# Fitting a nanobody to a DUF2141 domain: what each part of the interface asks for

## The target and its site

The target is a DUF2141 domain-containing protein from Sphingomonadales, an order of bacteria, and the sequence used may be only one domain of it.

Target sequence: MPAPPAGPAASAQAPGETITITVTDLRSAKGIVRACMTADEHSFPRCRGVAGAFGATAQAREGSVSFTFRHVRPGHYAIALLHDENNNGKADRALGMMPREGFGFSRDAKVRMGPPSFSDAALDLGGKDRELTIRMRYML

The binder is a nanobody of 113 residues, numbered here sequentially along the chain rather than by an antibody scheme.

Starting binder sequence: DVQLQASGGGSVQAGGSLRLSCVASQNLNRFFFEGWYRQVPGSQRERVALILFDSIKYAGSVEGRFTISRDNAKNSIYLQMNNLKPEDSAVYYCRAYGGGDYWGQGTQVTVSS

The two are predicted to dock like this:
Amino acid sequence: MPAPPAGPAASAQAPGETITITVTDLRSAKGIVRACMTADEHSFPRCRGVAGAFGATAQAREGSVSFTFRHVRPGHYAIALLHDENNNGKADRALGMMPREGFGFSRDAKVRMGPPSFSDAALDLGGKDRELTIRMRYML
Amino acid sequence: DVQLQASGGGSVQAGGSLRLSCVASQNLNRFFFEGWYRQVPGSQRERVALILFDSIKYAGSVEGRFTISRDNAKNSIYLQMNNLKPEDSAVYYCRAYGGGDYWGQGTQVTVSS
């Protein structure tokens, strides 16, 4: 008796493109790295609760960490990265302290006074497989 | 420039709830982080809740009772405070950082036993 058929996606696989993001210049292995890739300019740089956004986390490592997003439809996307070195959910009681977290953005968009705009960070993805390198930068 | 207007404080009995609001004069996506802080006279101001992109953090003393949220369409940051205790009494300040370090004027929360 034949086995039950596998889901149809397995045999029709890989219509979508794969986007691999390598995050470099991580200063420590503390905490996690969060990635957000979205076509929604009104939510950027956030992906939580955003339809069609690609979010992921990984354990931080010194040097670099990679993320893979599969089945990316062609579109205009911006990528935001956060290195959350203190990812235990507890806040120190010190006042006035700036976040020690690192940030990175697609197209190496400049971080002068705040996060870059969607248009400064966005690029066309999903038309073919892509590998991107994004540098982590730290405010403190 | 950026202005933050905090509101929603008041007096409640222990176990009660309050919702604080903070309206920014600009879109919230221009900030690296937003948060709520509180201060009791004579003490240091302490961080209560923080939104950093998709990361949300709480002080241990409020975890499970307080919820920070945003409504970017209204340029607003909220703090829902449930199961309030007398030790939650303080002036609560909203903060946003990006291109500057901006603070609201504060709103008093008083919880009586």

The site on the target combines three kinds of surface. Strand residues Leu82, Phe103 and Phe105, with Val111, Pro115 and Met139 nearby, form a greasy patch. Beside it runs a loop from His42 to Arg48, rich in exposed backbone and carrying the positive charges of Arg46 and Arg48. Acidic residues, Asp84 and Glu101, sit among these features, with Lys90 at the edge.

The starting nanobody met this site mostly through CDR1 and CDR2, with CDR3 contributing less. Both the structures and the outcomes described here were computed, by predicting each complex and scoring its binding interface, and none was measured.

## CDR1 and CDR2 over the His42–Arg48 loop

The first step was Asn29→Val in CDR1. The asparagine side chain hydrogen-bonded to the backbone of the target's His42 and Phe44 and rested against Pro45. The binder with Asn29→Val was predicted to underperform the baseline, so the starting design stayed in place. Val29 made no lasting contact with the target. The likely reason is that valine cannot form hydrogen bonds through its side chain, leaving the loop's backbone unanswered.

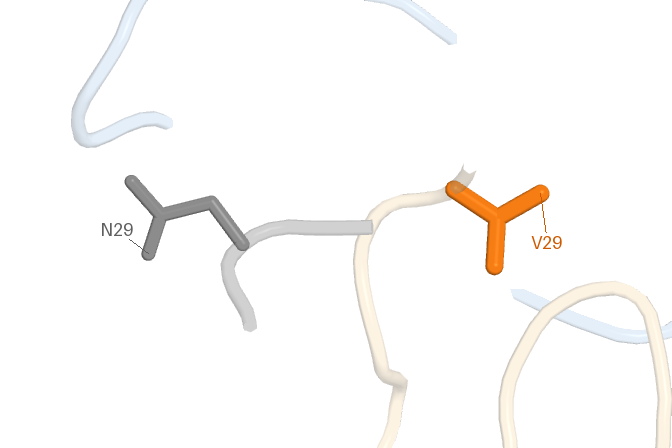
Close-up of Asn29→Val, old side chain in gray and new one in orange; the target's residues are blue in these close-ups, but none is near enough to be drawn here. Only one of the repeated predictions is pictured each time, with dashes for its possible hydrogen bonds; the text follows the consensus of the predictions, so the two can differ.

Next came two neighboring CDR2 mutations, Phe53→Tyr and Asp54→Gly. Phe53 lay against the target's Pro45, Phe103, Phe105 and Pro115, while Asp54 sat over Arg46, Cys47 and Arg48 and hydrogen-bonded to the backbone of the last two. The binder with this pair should, by the prediction, bind the target far less avidly than the baseline, which was kept. The complex could not be modelled with confidence, so there are no new contacts to read. Glycine has no side chain to replace what Asp54 did, which may have contributed, but the pair cannot be divided.

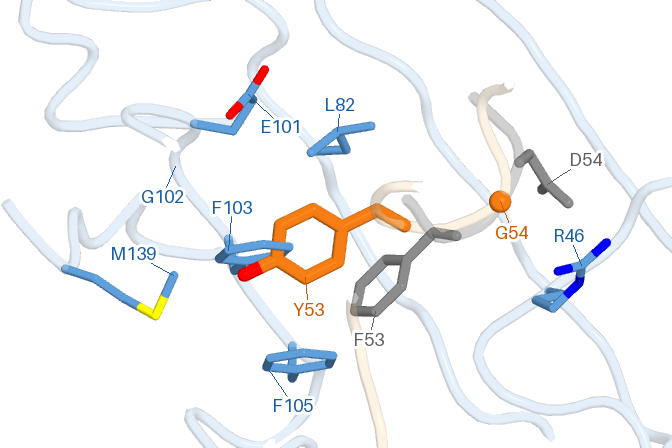
Close-up of Phe53→Tyr and Asp54→Gly, laid onto the earlier design's pose, with target residues including Arg46, Leu82, Phe103 and Phe105.

The following step joined Phe31→Tyr in CDR1 to Tyr97→Met in CDR3. Phe31 only grazed the target's Pro115, and Tyr97 leaned on Met98. Judged against the baseline, the double variant's predicted hold on the target was much looser, and it was set aside. Again the modelled pose was too uncertain to interpret, and the contacts offer no explanation.

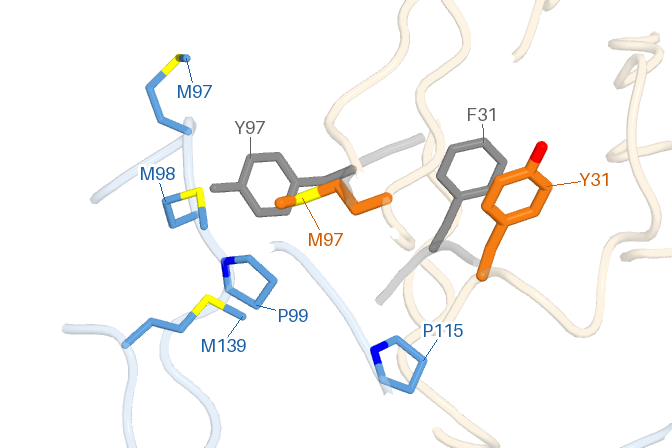
Close-up of Tyr97→Met and Phe31→Tyr, with Met97, Met98, Pro99, Pro115 and Met139 of the target.

## The middle of CDR2, between Arg48 and Leu82

Asp54→Glu and Ser55→Trp were tried together. Asp54 held the Arg46–Arg48 stretch as before, and Ser55 hydrogen-bonded to the target's Asp84. With both mutations in place, predicted binding fell, and the baseline did not change. Glu54 reproduced all of the aspartate's contacts. Trp55 lost the bond to Asp84 and lay on Arg34 and Leu82 instead, while Asn29 came away from Pro45. The bulk of tryptophan is the likelier culprit, though the pair does not prove it.

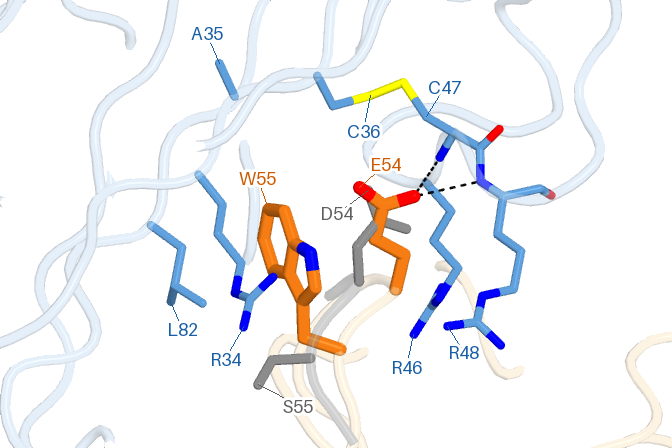
Close-up of Asp54→Glu and Ser55→Trp, with Arg34, Arg46, Cys47, Arg48 and Leu82 among the target residues shown.

Phe31→Gly was then paired with Leu52→Ile. Phe31 had its light touch on Pro115; Leu52, in CDR2, nestled against the target's Leu82, Glu101 and Phe103. In the model, the pair appeared to impair binding to the target severely, and it was not carried forward. No trustworthy pose emerged, so the damage cannot be assigned to either mutation. Leucine and isoleucine are close in size and greasiness, which makes the loss of the Phe31 side chain the more natural suspect.

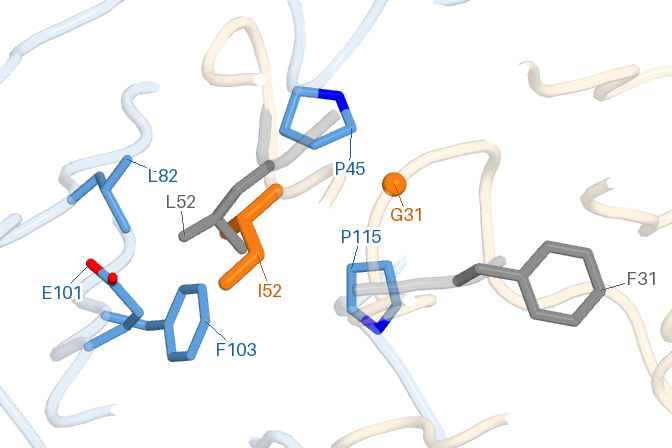
Close-up of Leu52→Ile and Phe31→Gly, with the target's Pro45, Leu82, Glu101, Phe103 and Pro115.

Asp54→Ser was tested by itself, replacing the aspartate that reached Arg46, Cys47 and Arg48. Relative to the baseline, it was expected to bind worse, and the aspartate was retained. Ser54 merely brushed Cys47 and Arg48, and its side chain no longer bonded to their backbone. Lys57 gained contact with Gly89, but Asn29 lost Pro45. Serine is shorter than aspartate and uncharged, so it probably answers this positively charged loop less well.

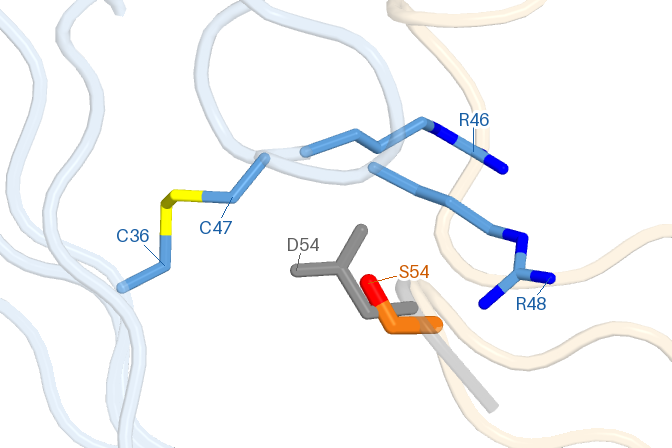
Close-up of Asp54→Ser, with Cys36, Arg46, Cys47 and Arg48 of the target.

Leu52→Arg and Phe53→Leu came next, both on the greasy side of CDR2. Leu52 touched Leu82, Glu101 and Phe103, and Phe53 covered Pro45, Phe103, Phe105 and Pro115. The binder with these two mutations was predicted to underperform the baseline by a wide margin, and the baseline stood. The pose could not be trusted. A charged arginine facing Leu82 and Phe103 is a plausible cause, but this step alone does not isolate it.

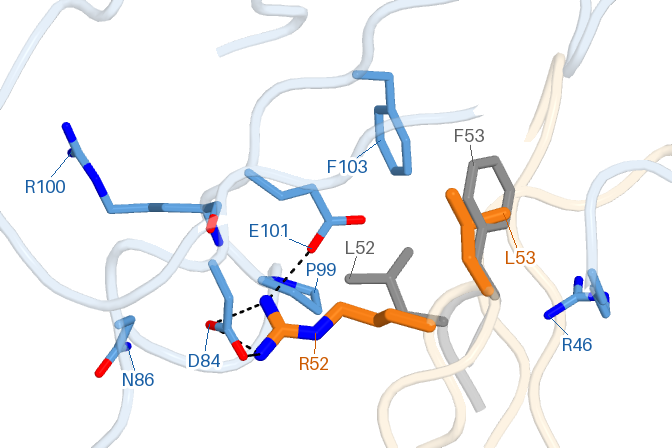
Close-up of Phe53→Leu and Leu52→Arg, with target residues including Arg46, Asp84, Glu101 and Phe103.

## CDR1, CDR2 and the edge of CDR3

In CDR1, Asn29→Asp was combined with Phe32→Tyr. Asn29 made its bonds to the backbone of His42 and Phe44, and Phe32 was buried among the target's Phe103, Val111, Gly114, Pro115 and Met139. This binder should, on the prediction, hold the target less avidly than the baseline, which remained unchanged. Asp29 only skimmed His42, Arg46 and Pro115. Tyr32 kept most of its surroundings and added a hydrogen bond to the backbone of Gly114, but lost Met139. The weakened contact at position 29 probably mattered, though the two changes were never separated.

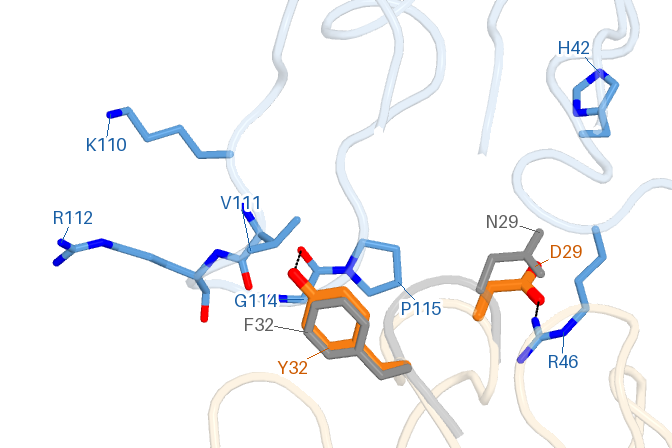
Close-up of Phe32→Tyr and Asn29→Asp, with His42, Arg46, Val111, Gly114 and Pro115 among the target residues shown.

Leu52→Tyr was made alongside Arg95→Ser at the start of CDR3. Leu52 had its contacts with Leu82, Glu101 and Phe103; Arg95 just reached Met97 and Met98. Judged against the baseline, this variant's predicted hold on the target was looser, and it was dropped. Tyr52 touched Pro99 and Glu101 but no longer Leu82 or Phe103, and Ser95 made no steady contact. Tyr97 gained Met139, while Phe33 lost Met98. Tyrosine is larger and more polar than leucine and probably fits this greasy spot poorly, with the caveat that Arg95 changed too.

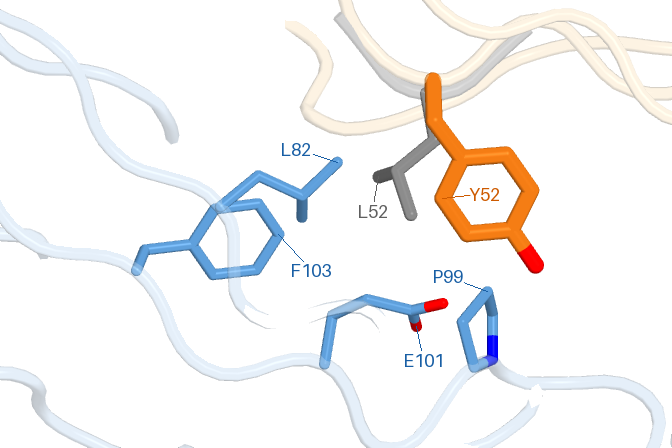
Close-up of Leu52→Tyr, with the target's Leu82, Pro99, Glu101 and Phe103.

A single mutation followed, Ile56→Leu in CDR2, where the isoleucine lay on the target's Arg48. With Leu56 in place, predicted binding stayed level, and the baseline kept its isoleucine. Leu56 touched Arg48 more lightly. The two side chains are equally greasy and similar in size, which fits the small effect.

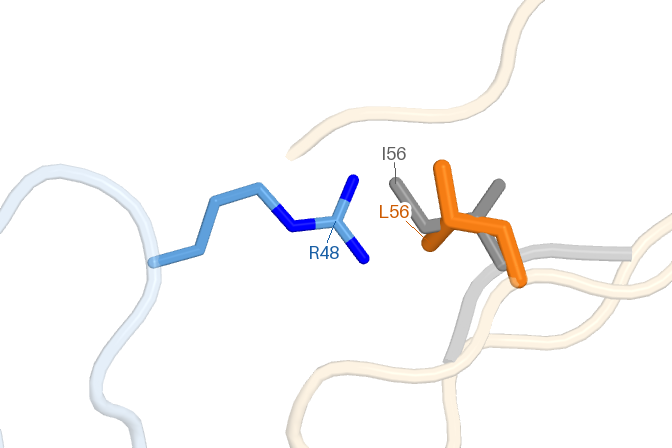
Close-up of Ile56→Leu beside the target's Arg48.

Phe31→Trp and Ser55→His were then introduced together. Phe31 still did little beyond grazing Pro115, and Ser55 had its hydrogen bond to Asp84. The pair appeared, in the prediction, to have no effect on binding to the target, and the baseline was left as it was. Trp31 touched Pro115 as lightly as phenylalanine had. His55 bonded to both Arg34 and Asp84 and lay against Leu82. The whole pose shifted, however: Asn29 lost its bond to His42 and its contact with Pro45, and Lys57 lost its bond to the backbone of Asn86. Those losses may have offset the histidine's gains.

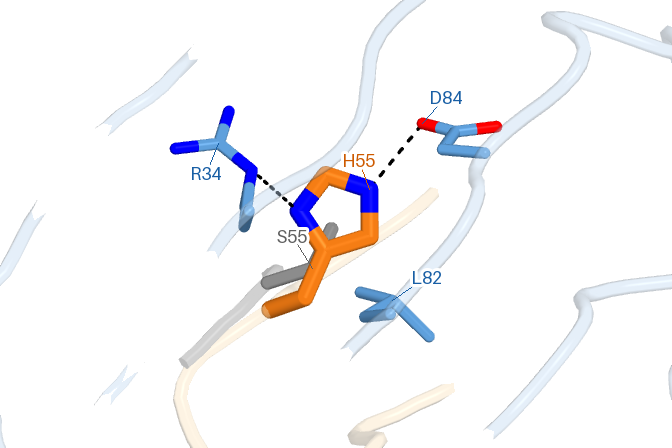
Close-up of Ser55→His, with Arg34, Leu82 and Asp84 of the target.

## CDR2 by Arg34 and CDR1 by Pro99

Phe53→Leu returned, this time with Ser55→Ala. Phe53 spanned Pro45, Phe103, Phe105 and Pro115; Ser55 hydrogen-bonded to Asp84. Relative to the baseline, the pair was predicted to bind better, and it became the new baseline. Leu53 kept Pro45 and Phe103, Ala55 rested on Arg34, and Phe32 picked up Phe105. The bond to Asp84 was gone, as was a backbone bond between Gly99 and the target's Met113. The contact changes do not clearly explain the gain, and credit belongs to the pair.

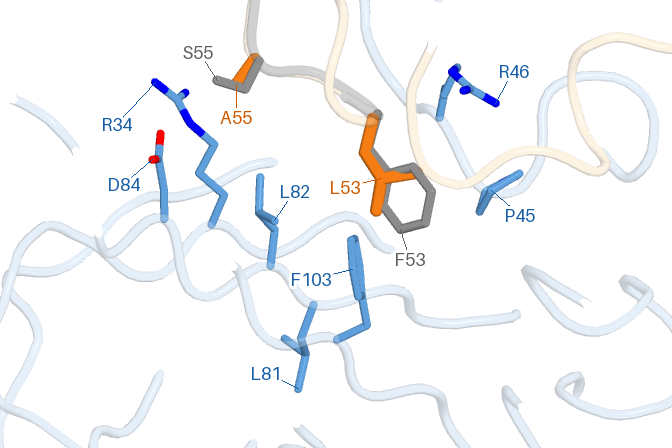
Close-up of Phe53→Leu and Ser55→Ala, with target residues including Arg34, Pro45, Asp84 and Phe103.

Phe33→Lys was made alone in CDR1, where the phenylalanine lay against the target's Met98 and Pro99. The binder with Lys33 was predicted to outbind the baseline, and the mutation was carried forward. Lys33 formed a salt bridge with Glu101. Lys57 gave up its own salt bridge to that residue but kept the one to Asp84, and Trp103 gained contact with Leu95, while CDR3 lost contacts with Met97 and Met98. Opposite charges meeting at Glu101 are the probable source of the gain.

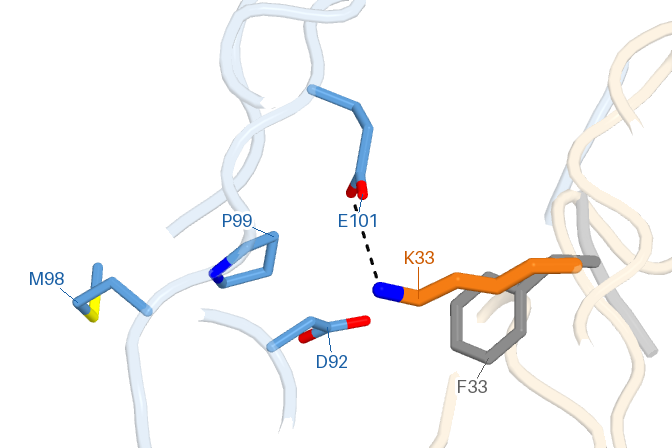
Close-up of Phe33→Lys, with Asp92, Met98, Pro99 and Glu101 of the target.

Arg30→Asn and Gly99→Ala were tried next. Arg30 skirted the target's Met113, Gly114 and Pro115, and Gly99 sat loosely by Arg112, Met113 and Gly114. This binder should, by prediction, bind the target as avidly as the baseline, which was kept. Asn30 still skimmed Gly114 and Pro115, and Ala99 settled on Met113. Both positions lie at the margin of the contact, which may be why little changed.

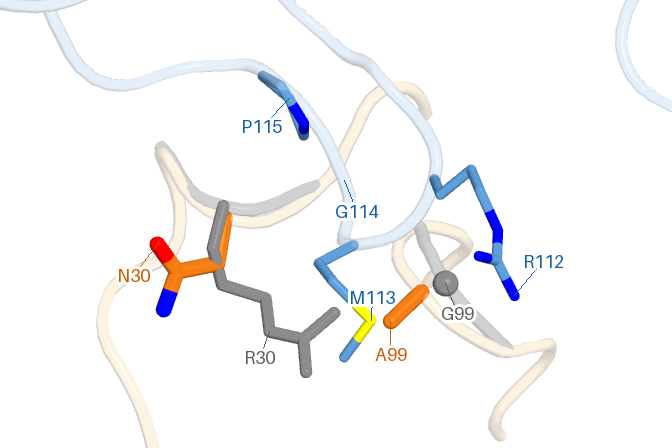
Close-up of Gly99→Ala and Arg30→Asn, with the target's Arg112, Met113, Gly114 and Pro115.

Phe31→Tyr was then combined with Ile51→Phe in CDR2. By now the backbone of Phe31 hydrogen-bonded to Arg46, while Ile51 had no steady contact. Judged against the baseline, the variant's predicted hold on the target was neither firmer nor looser, and neither mutation was adopted. Tyr31 kept the backbone bond, which does not depend on the side chain, and Phe51 still touched nothing lasting. Lys33 gained a salt bridge with Asp92, and Trp103 lost Leu95.

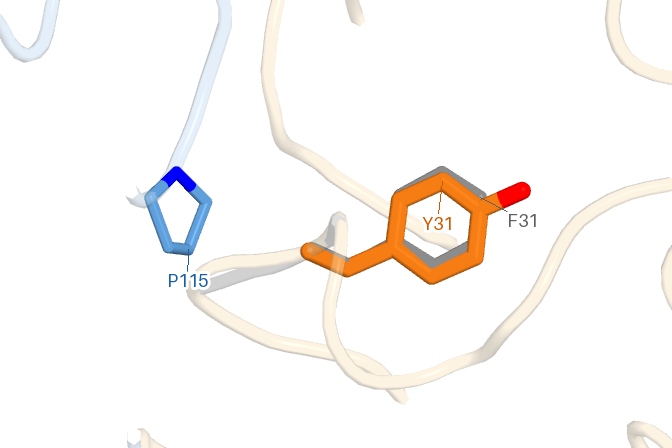
Close-up of Phe31→Tyr near the target's Pro115.

## The greasy pocket and the Arg48 edge

Phe32→Asp placed an acid where the phenylalanine was surrounded by the target's Phe103, Phe105, Val111, Gly114 and Pro115. With this single mutation in place, predicted binding fell sharply, and Phe32 was retained. Asp32 kept contact only with Phe103. A small, charged side chain most likely cannot fill or suit such a greasy pocket.

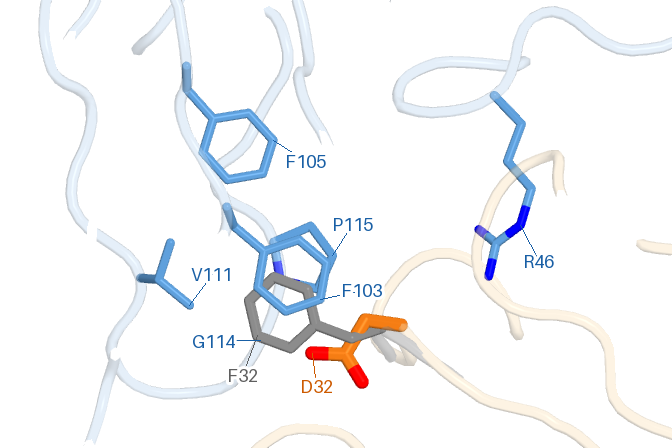
Close-up of Phe32→Asp, with Arg46, Phe103, Phe105, Val111, Gly114 and Pro115 of the target.

In CDR2, Asp54→Met was paired with Ala55→Asp. Asp54 gripped Arg46, Cys47 and Arg48, and Ala55 lay on Arg34. The pair appeared, in the model, to impair binding to the target, and the baseline held. Met54 turned to Arg34, Cys36, Ala80 and Leu82, abandoning the loop. Asp55 formed a salt bridge with Arg34 but sat close to the like-charged Asp84. Asn29 also lost its contacts with Phe44 and Pro45. Losing the aspartate's bonds to the loop is the probable reason, although both positions changed.

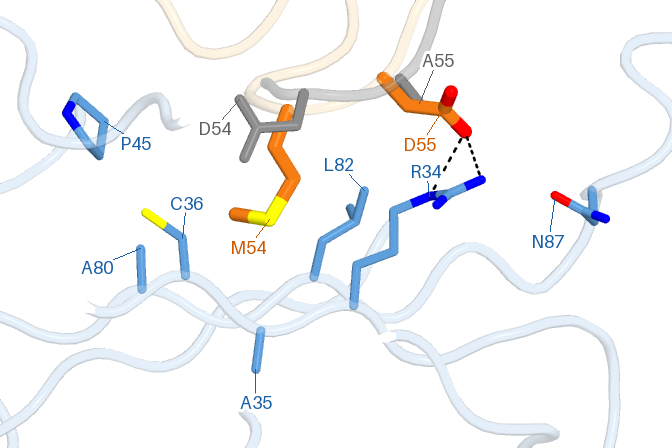
Close-up of Asp54→Met and Ala55→Asp, with Arg34, Cys36, Pro45, Ala80 and Leu82 among the target residues shown.

Leu52→Ile and Ile56→Tyr were introduced together. Leu52 touched Leu82, Glu101 and Phe103, and Ile56 lay on Arg48. Relative to the baseline, the pair was predicted to bind better, and it was carried forward. Ile52 kept all three of its predecessor's contacts, and Tyr56 stayed on Arg48. Leu53 regained Pro45, and Lys57 spread onto Lys90 and Ala91. An aromatic ring can sit well against arginine, which may have helped, but the two mutations were not tested apart.

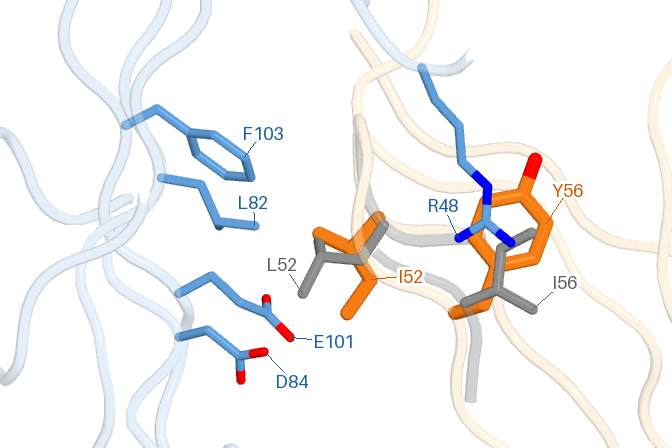
Close-up of Leu52→Ile and Ile56→Tyr, with the target's Arg48, Leu82, Asp84, Glu101 and Phe103.

That last variant was the best of the run, and it was predicted to bind far better than the starting design. It carries Phe33→Lys, Leu52→Ile, Phe53→Leu, Ser55→Ala and Ile56→Tyr.

Final binder sequence: DVQLQASGGGSVQAGGSLRLSCVASQNLNRFFKEGWYRQVPGSQRERVALIILDAYKYAGSVEGRFTISRDNAKNSIYLQMNNLKPEDSAVYYCRAYGGGDYWGQGTQVTVSS

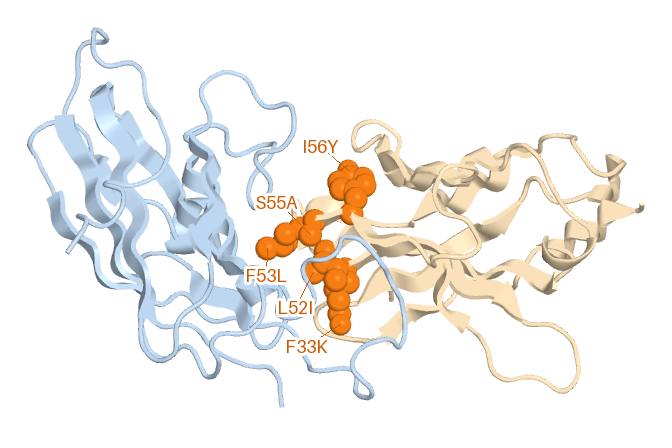
The whole final complex, target in pale blue and binder in pale orange, with the side chains that differ from the start shown as orange spheres.

## What this target wants from a binder

The predictions favor a binder that treats the three surfaces differently. For the greasy patch, position 32 should stay a large, nonpolar aromatic: aspartate alone was severely damaging, while tyrosine was tried only beside a change at Asn29. Position 52 favors a branched aliphatic side chain. Isoleucine belonged to an improving pair, whereas arginine and tyrosine appeared only in losing ones. Leucine at 53 also suits the patch, although its gain came together with Ala55.

For the His42–Arg48 loop, the predictions favor keeping Asn29 and Asp54, whose side chains bond to the loop's backbone. Valine at 29 and serine at 54 each lost ground on their own, and no replacement at either position helped. Tyrosine at 56 is a reasonable partner for Arg48, with its share of the credit unsettled.

For the acidic residues, a lysine at 33 facing Glu101 has the clearest support, since it was tested alone. Lys57, never varied, kept its salt bridge with Asp84 in the final model. Position 55 seems to favor something small: alanine was part of a gain, histidine was neutral in a pair, and tryptophan and aspartate came with losses.

The things to avoid are charge in the greasy pocket, and the loss of polar side chains that answer the loop's backbone. Positions 30, 51 and 99 had little predicted influence in the pairs tried, so they are weaker places to look for gains.